The target is the ferrous iron transporter FeoA-like domain-containing protein from Halothiobacillus.

Target sequence: MLALSQLLSRSDTPAMPHTSSQHSHAPSASFGIGLAVRGSHVRVVGLTGEHPALAKRLEGMGIHAGSELEILQREGGALIVRIGSSRVALGAGMVHKIVVTAQS

Starting nanobody, numbered sequentially along the chain: QVQLVESGGGLVQAGGSLRLSCAASGRTSSINAMGWFRQAPGKEREFVAAIQLALGSTYYADSVKGRFTISRDNAKNTVYLQMNSLKPEDTAVYYCAARLGLGPVSRNEKKYDYWGQGTQVTVSS

Predicted structure:
Amino acid sequence: MLALSQLLSRSDTPAMPHTSSQHSHAPSASFGIGLAVRGSHVRVVGLTGEHPALAKRLEGMGIHAGSELEILQREGGALIVRIGSSRVALGAGMVHKIVVTAQS
Amino acid sequence: QVQLVESGGGLVQAGGSLRLSCAASGRTSSINAMGWFRQAPGKEREFVAAIQLALGSTYYADSVKGRFTISRDNAKNTVYLQMNSLKPEDTAVYYCAARLGLGPVSRNEKKYDYWGQGTQVTVSS
Repeated sequence: MLALSQLLSRSDTPAMPHTSSQHSHAPSASFGIGLAVRGSHVRVVGLTGEHPALAKRLEGMGIHAGSELEILQREGGALIVRIGSSRVALGAGMVHKIVVTAQS
Repeated sequence: QVQLVESGGGLVQAGGSLRLSCAASGRTSSINAMGWFRQAPGKEREFVAAIQLALGSTYYADSVKGRFTISRDNAKNTVYLQMNSLKPEDTAVYYCAARLGLGPVSRNEKKYDYWGQGTQVTVSS
């Protein structure tokens, strides 16, 4: 009975759904982009938390909420992805911070 | 570059309902989250509810859970706040806010980039 109340969300609590959500729509399954398989398409939801430098860098690459990315290559912990006509590298430190959903 | 226009406020008796709307216009494609805050006279502005637009995930202040529902119509760039079982303590100016970029939905008003001018909700006993 105490689990929900410890989410006495402070001002900066990330919005990622976890445990029970109340009166929300059933969300699409979301996951870190680092779990995406080569050849798949994903849609960007946002970041796991407050990462202003990463957010600015992704925006500079043309990556926004709702952007579709194709996973082209995995190199260790890093990913090479396509957005539109561009290819970009997402380093290992980035990939676990970027939340996506699978694209059919 | 984003404008937010609230509507639907007014005077209502306790136990009644109101539905607030917030229409976004301008460069709306970068809006990741929208939410509602309220400020009662003599009090600090407080979080009410927010929704992440892509996934539809919702968050509520404890004081409104079970009575208020936030929803979205992404085609119209509009969010709604259905307020049921209204109480005199819900009396406040209600503000719509939008967060651009990739940051998560937040209860912290300082994370929101654009704000409406507010709509008055008055609940009489």

All structures and outcomes here come from computation, not from experiment.

## Variant 1: positions 55 and 107

L55->T with R107->I probably leaves the binder's predicted grip about as tight as the starting design's. In CDR2, the smaller T55 keeps leucine's contact with target V45 but loses target S30. In CDR3, I107 rests against target L8, where arginine met target S11. The pose shifts, and binder N32 gains a hydrogen bond to the backbone of target V45. Neither change is kept.

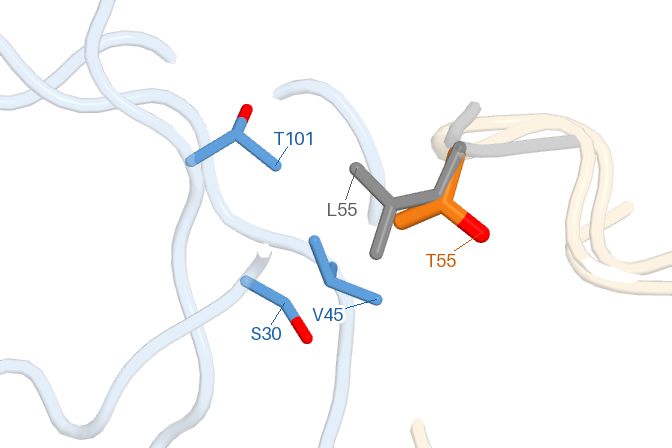
L55->T beside target S30, V45 and T101, with the old side chain in gray, the new one in orange and target residues in blue. Here and below, any dashes link polar atoms that lie close in one sampled model; the discussion ignores those that don't recur across predictions.

## Variant 2: positions 59 and 102

The Y59->R, L102->P variant has far lower predicted affinity than the parent sequence, and no reliable pose. Binder Y59 only grazes target P14, but L102 nestles among target G46, L47, A55, L58, H64 and A65 and forms a backbone hydrogen bond with L47. Proline lacks both leucine's reach and a backbone NH, making it the likelier cause, though the two changes are not separated.

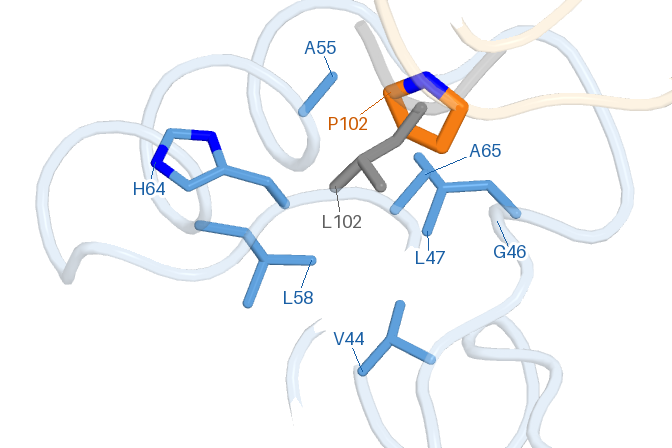
L102->P among target G46, L47, A55, L58, H64 and A65.

## Variant 3: position 55

The binder bearing L55->T alone is predicted to stick to the target better than the parent sequence. T55 gives up target S30, keeps target V45 and gains a backbone-to-backbone hydrogen bond with target S28. Binder Q52 also settles against V45 as the pose shifts, so the shorter side chain may help by letting CDR2 reseat. By comparison, R107->I appears to cancel this gain in variant 1. L55->T is carried forward.

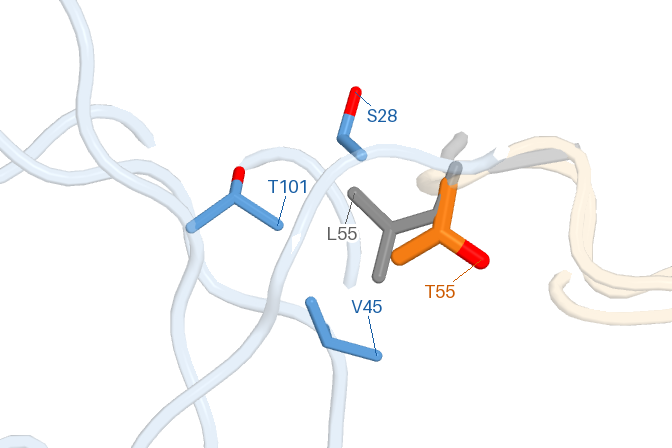
L55->T with target S28, V45 and T101.

## Variant 4: positions 32 and 52

All told, the N32->F, Q52->Y variant is computed to bind far more weakly, and cannot be placed with confidence. In the parent sequence, N32 lies against target A65 and Q52 against target V45. Two aromatic rings may be too bulky for spaces that suit smaller amides, but either change could be responsible.

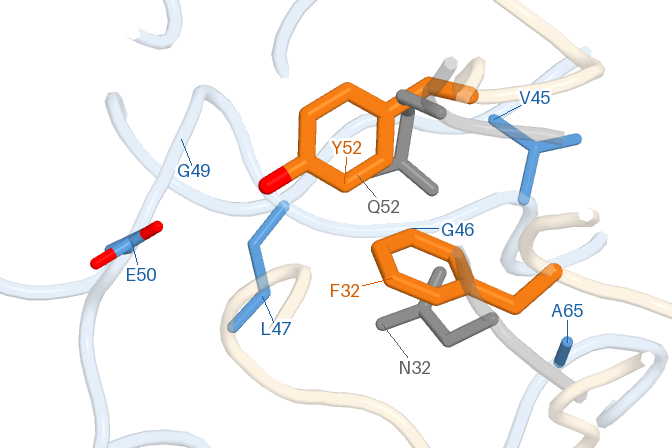
N32->F and Q52->Y near target V45, G46, L47 and A65.

## Variant 5: positions 102 and 104

With L102->V and P104->I in place, the binder is expected to bind far worse, and no dependable pose emerges. Valine is shorter than leucine and may underfill the pocket around target L47, A55 and L58. Isoleucine replaces the rigid proline ring that lies on target G49 and E50. Hydrophobic character alone seems insufficient for this pair of positions.

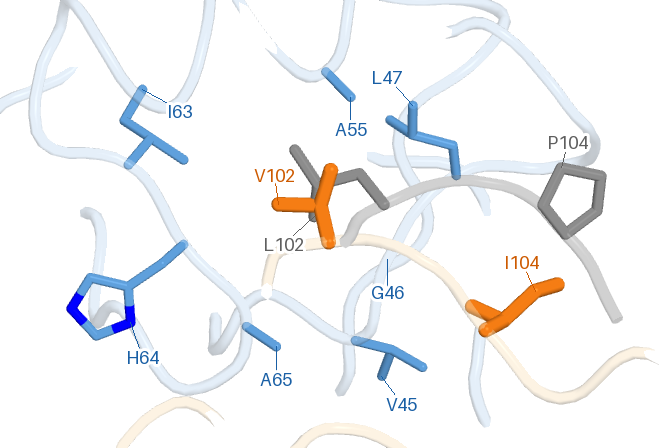
L102->V and P104->I with target G46, L47, A55, H64 and A65.

## Variant 6: position 102

L102->D leaves the binder holding the target far less tightly in the prediction, without a credible pose. This single change shows how much rests on binder L102. Aspartate would bring a charge among target L47, A55 and L58, whose nonpolar side chains presumably cannot repay the cost of stripping away its water.

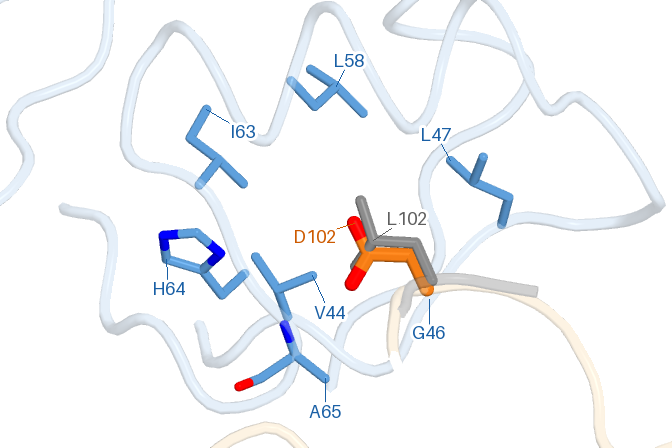
L102->D amid target V44, L47, L58, I63 and A65.

## Variant 7: positions 55 and 104

Modelled affinity for the T55->I, P104->G variant is far below that of the parent sequence, and its placement is uncertain. Isoleucine adds bulk where binder T55 meets target S28 and V45. Glycine removes the ring that touches target G49 and E50 and may loosen CDR3 near binder L102. Their separate effects are unknown.

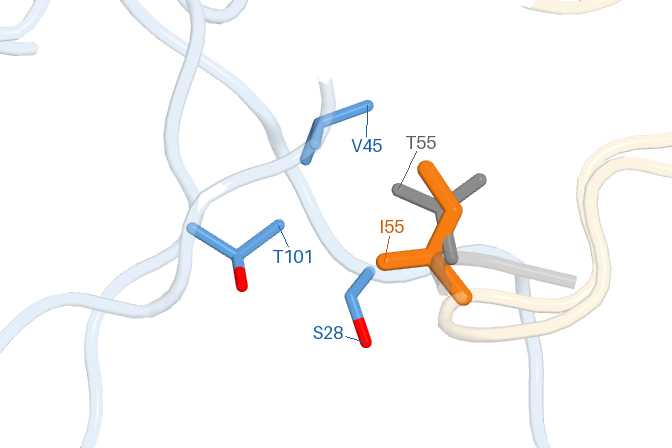
T55->I beside target S28, V45 and T101.

## Variant 8: positions 52 and 56

The binder bearing Q52->Y and G56->V is predicted to stick far worse than the parent sequence, with no convincing pose. Binder Q52 normally leans on target V45, while G56 just brushes target P27. Tyrosine at 52 is shared with variant 4, which suggests crowding near V45, although valine could also strain a turn that needs glycine.

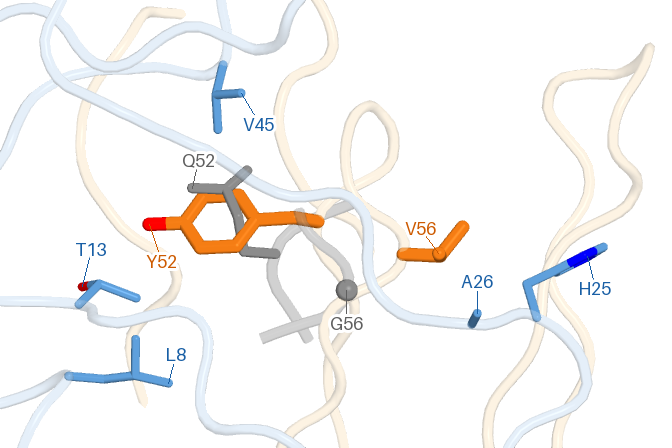
Q52->Y and G56->V with target L8, T13, H25, A26 and V45.

## Variant 9: positions 55 and 104

Overall, the T55->L, P104->E variant binds far more weakly by computation and has no trustworthy pose. Leucine at 55 merely restores the starting residue, which supports a defined complex, so the evidence points to P104->E. Glutamate removes the proline's constraint and would put a negative charge beside target E50.

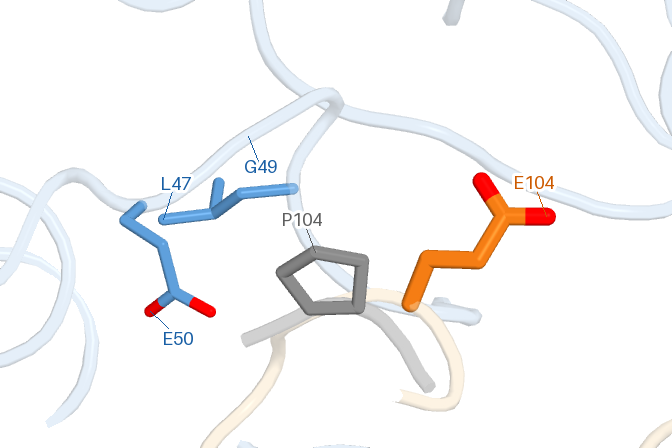
P104->E near target L47, G49 and E50.

## Variant 10: positions 57 and 104

With S57->G and P104->K in place, predicted binding is far worse and the pose is unresolved. Binder S57 has only a glancing contact with target P27, whereas P104 sits on target G49 and E50. Lysine could in principle pair with E50, yet this variant fares poorly too. Proline's shape may matter more than charge, though S57->G could contribute.

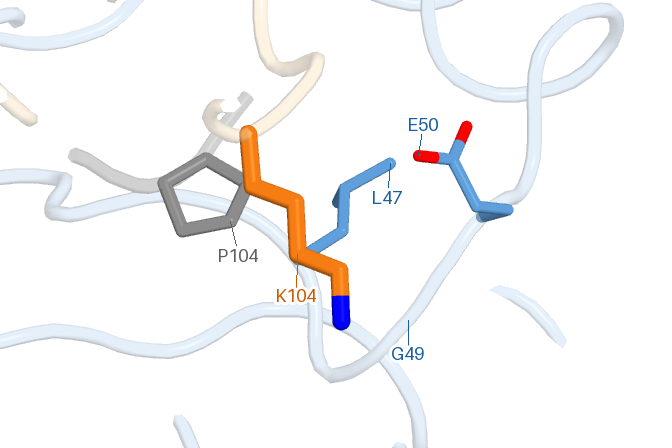
P104->K near target L47, G49 and E50.

## Variant 11: positions 55 and 103

T55->L with G103->L probably leaves modelled binding about as tight as that of the parent sequence. Binder G103 skims target G49, while L103 reaches the target helix at A55. Binder L55 regains target S30 but loses the hydrogen bond to target S28. As the pose shifts, binder N32 and Q52 leave target A65 and V45, respectively. Gains and losses seem to balance, and neither change is kept.

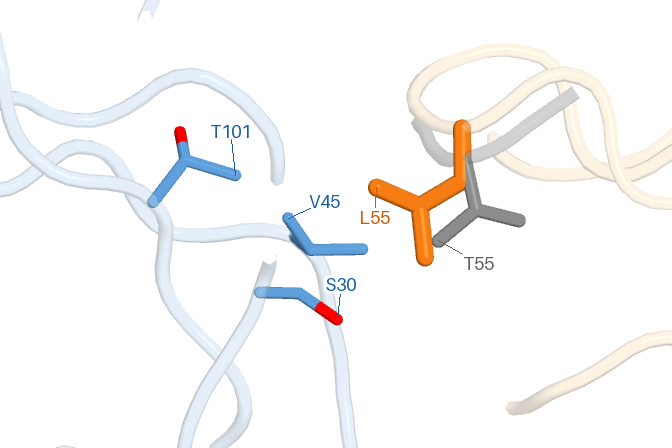
T55->L with target S30, V45 and T101.

## Variant 12: positions 53 and 107

The L53->W, R107->I variant's computed affinity is higher than that of the parent sequence. The pose shifts, but the contacts do not explain the gain: neither residue at 53 touches the target steadily, and position 107 trades a faint contact with target P14 for one with target S9. This sequence differs from variant 1 only by W53, which suggests an indirect benefit from tryptophan. Both changes join T55 in the parent sequence.

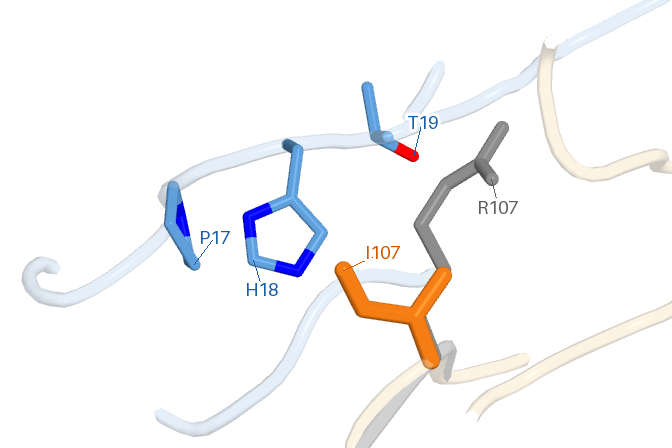
R107->I with target P17, H18 and T19.

## Variant 13: position 100

The binder bearing L100->A is expected to stick less well than the parent sequence. Neither side chain makes a lasting target contact. The pose moves, and binder N32 gains a hydrogen bond to the backbone of target V45, so direct contacts do not account for the loss. L100 may instead support the shape of CDR3.

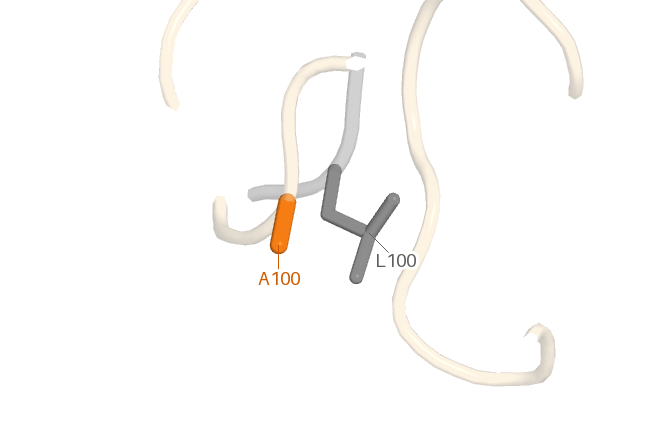
L100->A, with no target residue close enough to be drawn.

## Variant 14: positions 59 and 103

All told, the Y59->G, G103->N variant is predicted to bind far more weakly, with no clear placement. Binder Y59 only brushes target S9, and G103 lightly touches target G49 and E50. With so little contact at stake, altered loop conformation is a possible cause. Position 103 accepts leucine in variant 11, so it has no strict need for glycine.

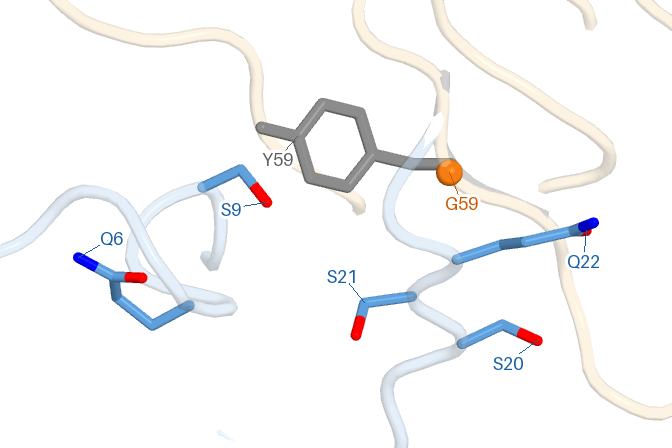
Y59->G with target Q6, S9, S20, S21 and Q22.

## Variant 15: position 111

With K111->N in place, the modelled binder holds the target less well. Binder K111 lies against target D12 and E50 and forms a salt bridge with D12. In a shifted pose, N111 offers only a hydrogen bond to E50. A long, positive side chain seems to suit this acidic patch better than a short, neutral one.

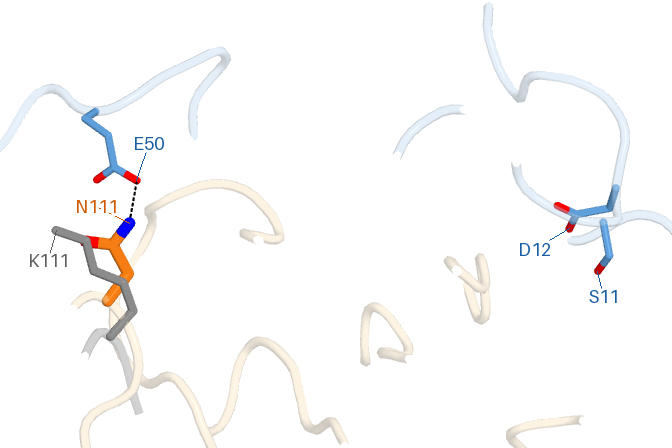
K111->N beside target S11, D12 and E50.

## Variant 16: position 52

Q52->I leaves the binder far less tightly bound in the prediction, and no reliable pose remains. Binder Q52 rests on target V45, so a hydrophobic replacement might look suitable. Isoleucine, however, branches close to the backbone and has no side-chain amide for hydrogen bonding. Either difference could spoil the fit against this target strand.

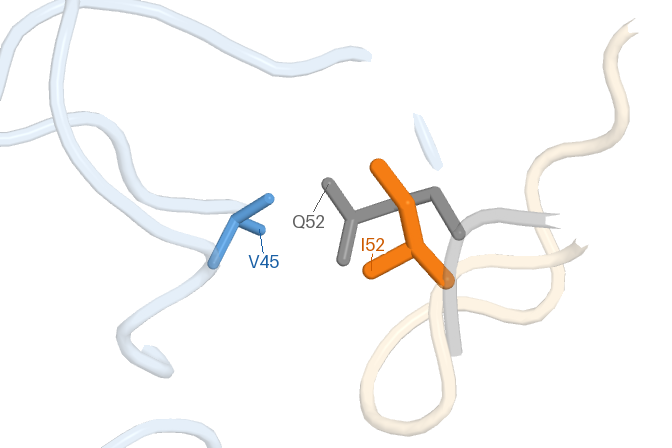
Q52->I next to target V45.

## Variant 17: positions 54 and 55

Predicted affinity for the A54->V, T55->L variant is higher than for the parent sequence. Binder A54 and T55 each contact only target V45. V54 extends to target R43 and A65, and L55 to target L4 and T101, both keeping V45. Binder Q52 switches from resting on V45 to hydrogen bonding with its backbone.

Broader nonpolar coverage of the target's strands plausibly explains the gain, though neither change is isolated. Threonine outperforms leucine in variant 3, so the preference at 55 may depend on its neighbours. Both changes are carried forward.

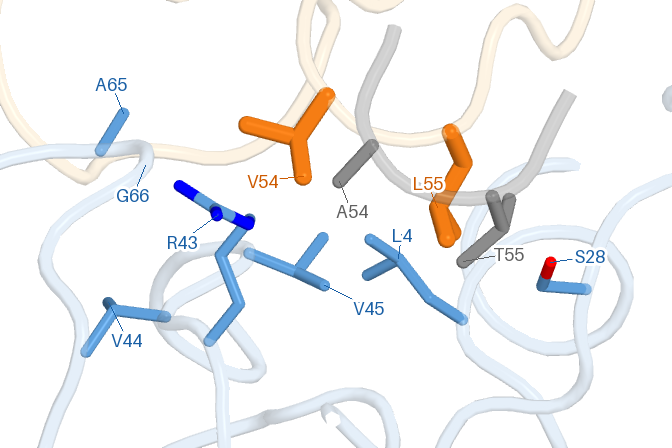
A54->V and T55->L with target L4, R43, V45, A65 and T101.

## Variant 18: positions 30 and 52

The binder bearing S30->N and Q52->V is computed to stick worse than the parent sequence. N30 makes fuller contact with target H64 than serine does, but V52 loses the hydrogen bond to target V45 and hardly reaches it. Binder L55 moves from target L4 to target S30, and binder Y59 and V105 lose target L8. New packing and a backbone hydrogen bond between binder I107 and target D12 apparently do not compensate. Losing glutamine is the likelier cause, given variant 16.

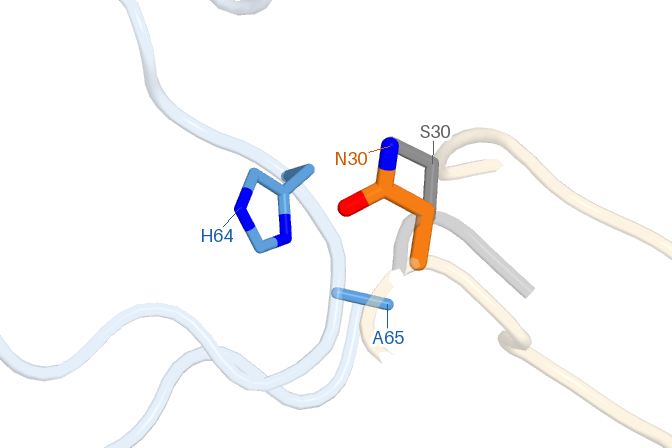
Binder S30->N beside target H64 and A65.

## Variant 19: position 106

On balance, the S106->Y variant is predicted to bind far more weakly. Binder S106 has no consistent contact, whereas Y106 lies against target D12, T13, P14 and E50 and hydrogen bonds to E50. The pose shifts: binder T58 gains a backbone hydrogen bond with target H18, binder Y59 and P104 leave target L8 for M16 and P14, and binder L55 loses target L4. Contacts with a probably flexible target loop seem a poor exchange for those on the helix carrying L4 and L8.

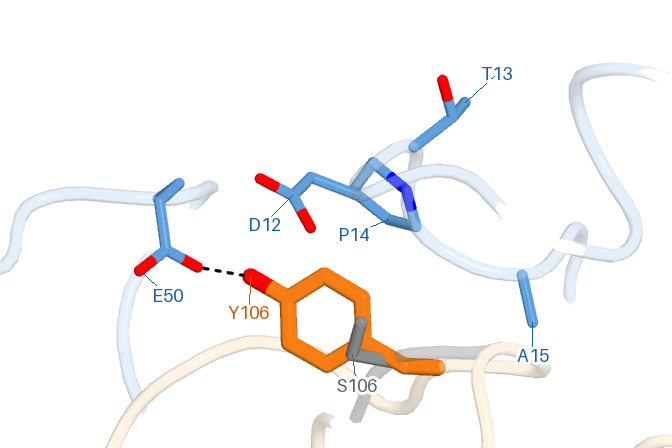
S106->Y with target D12, T13, P14, A15 and E50.

## The resulting design

Variant 17 is the best overall. It differs from the start by L53->W, A54->V and R107->I, with position 55 back at leucine. Its predicted binding is far better than the starting design's, and confidence in the modelled interface is moderate.

Final sequence: QVQLVESGGGLVQAGGSLRLSCAASGRTSSINAMGWFRQAPGKEREFVAAIQWVLGSTYYADSVKGRFTISRDNAKNTVYLQMNSLKPEDTAVYYCAARLGLGPVSINEKKYDYWGQGTQVTVSS

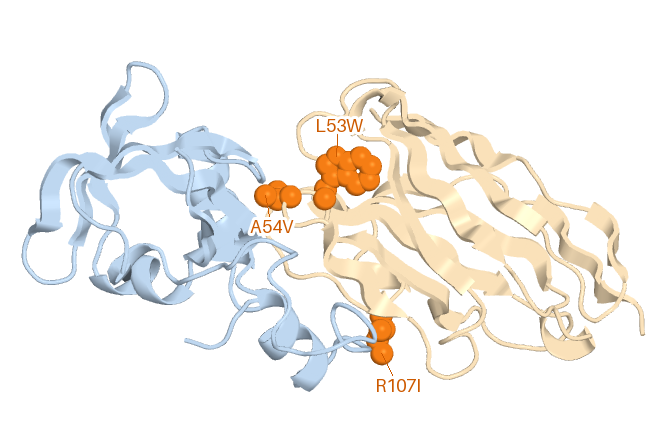
The whole final complex, with the target in pale blue, the binder in pale orange and the side chains that differ from the start as orange spheres.

## What this target wants

The predictions favor a CDR3 that places L102 in the pocket around target L47, A55 and L58, with a backbone hydrogen bond to L47. They also favor proline at 104, against target L8, G49 and E50. Positive side chains suit the area around target E50, which forms a salt bridge with binder R99 and contacts binder K111.

In CDR2, the preferred arrangement surrounds target V45, with Q52 bonding to its backbone and nonpolar V54 and L55 covering it and its neighbours. Nearby, binder N32 rests on target A65, while binder Y59 and V105 hold target L8. Binder W53 and L100 appear worth keeping despite having no steady contact.

The predictions argue against a charge at 102, and every variant replacing Q52, L102 or P104 fares worse, although many carry a second change. They also disfavor asparagine for lysine at 111 and tyrosine at 106, where extra contacts with the target's loop come at the expense of those with its L4 and L8.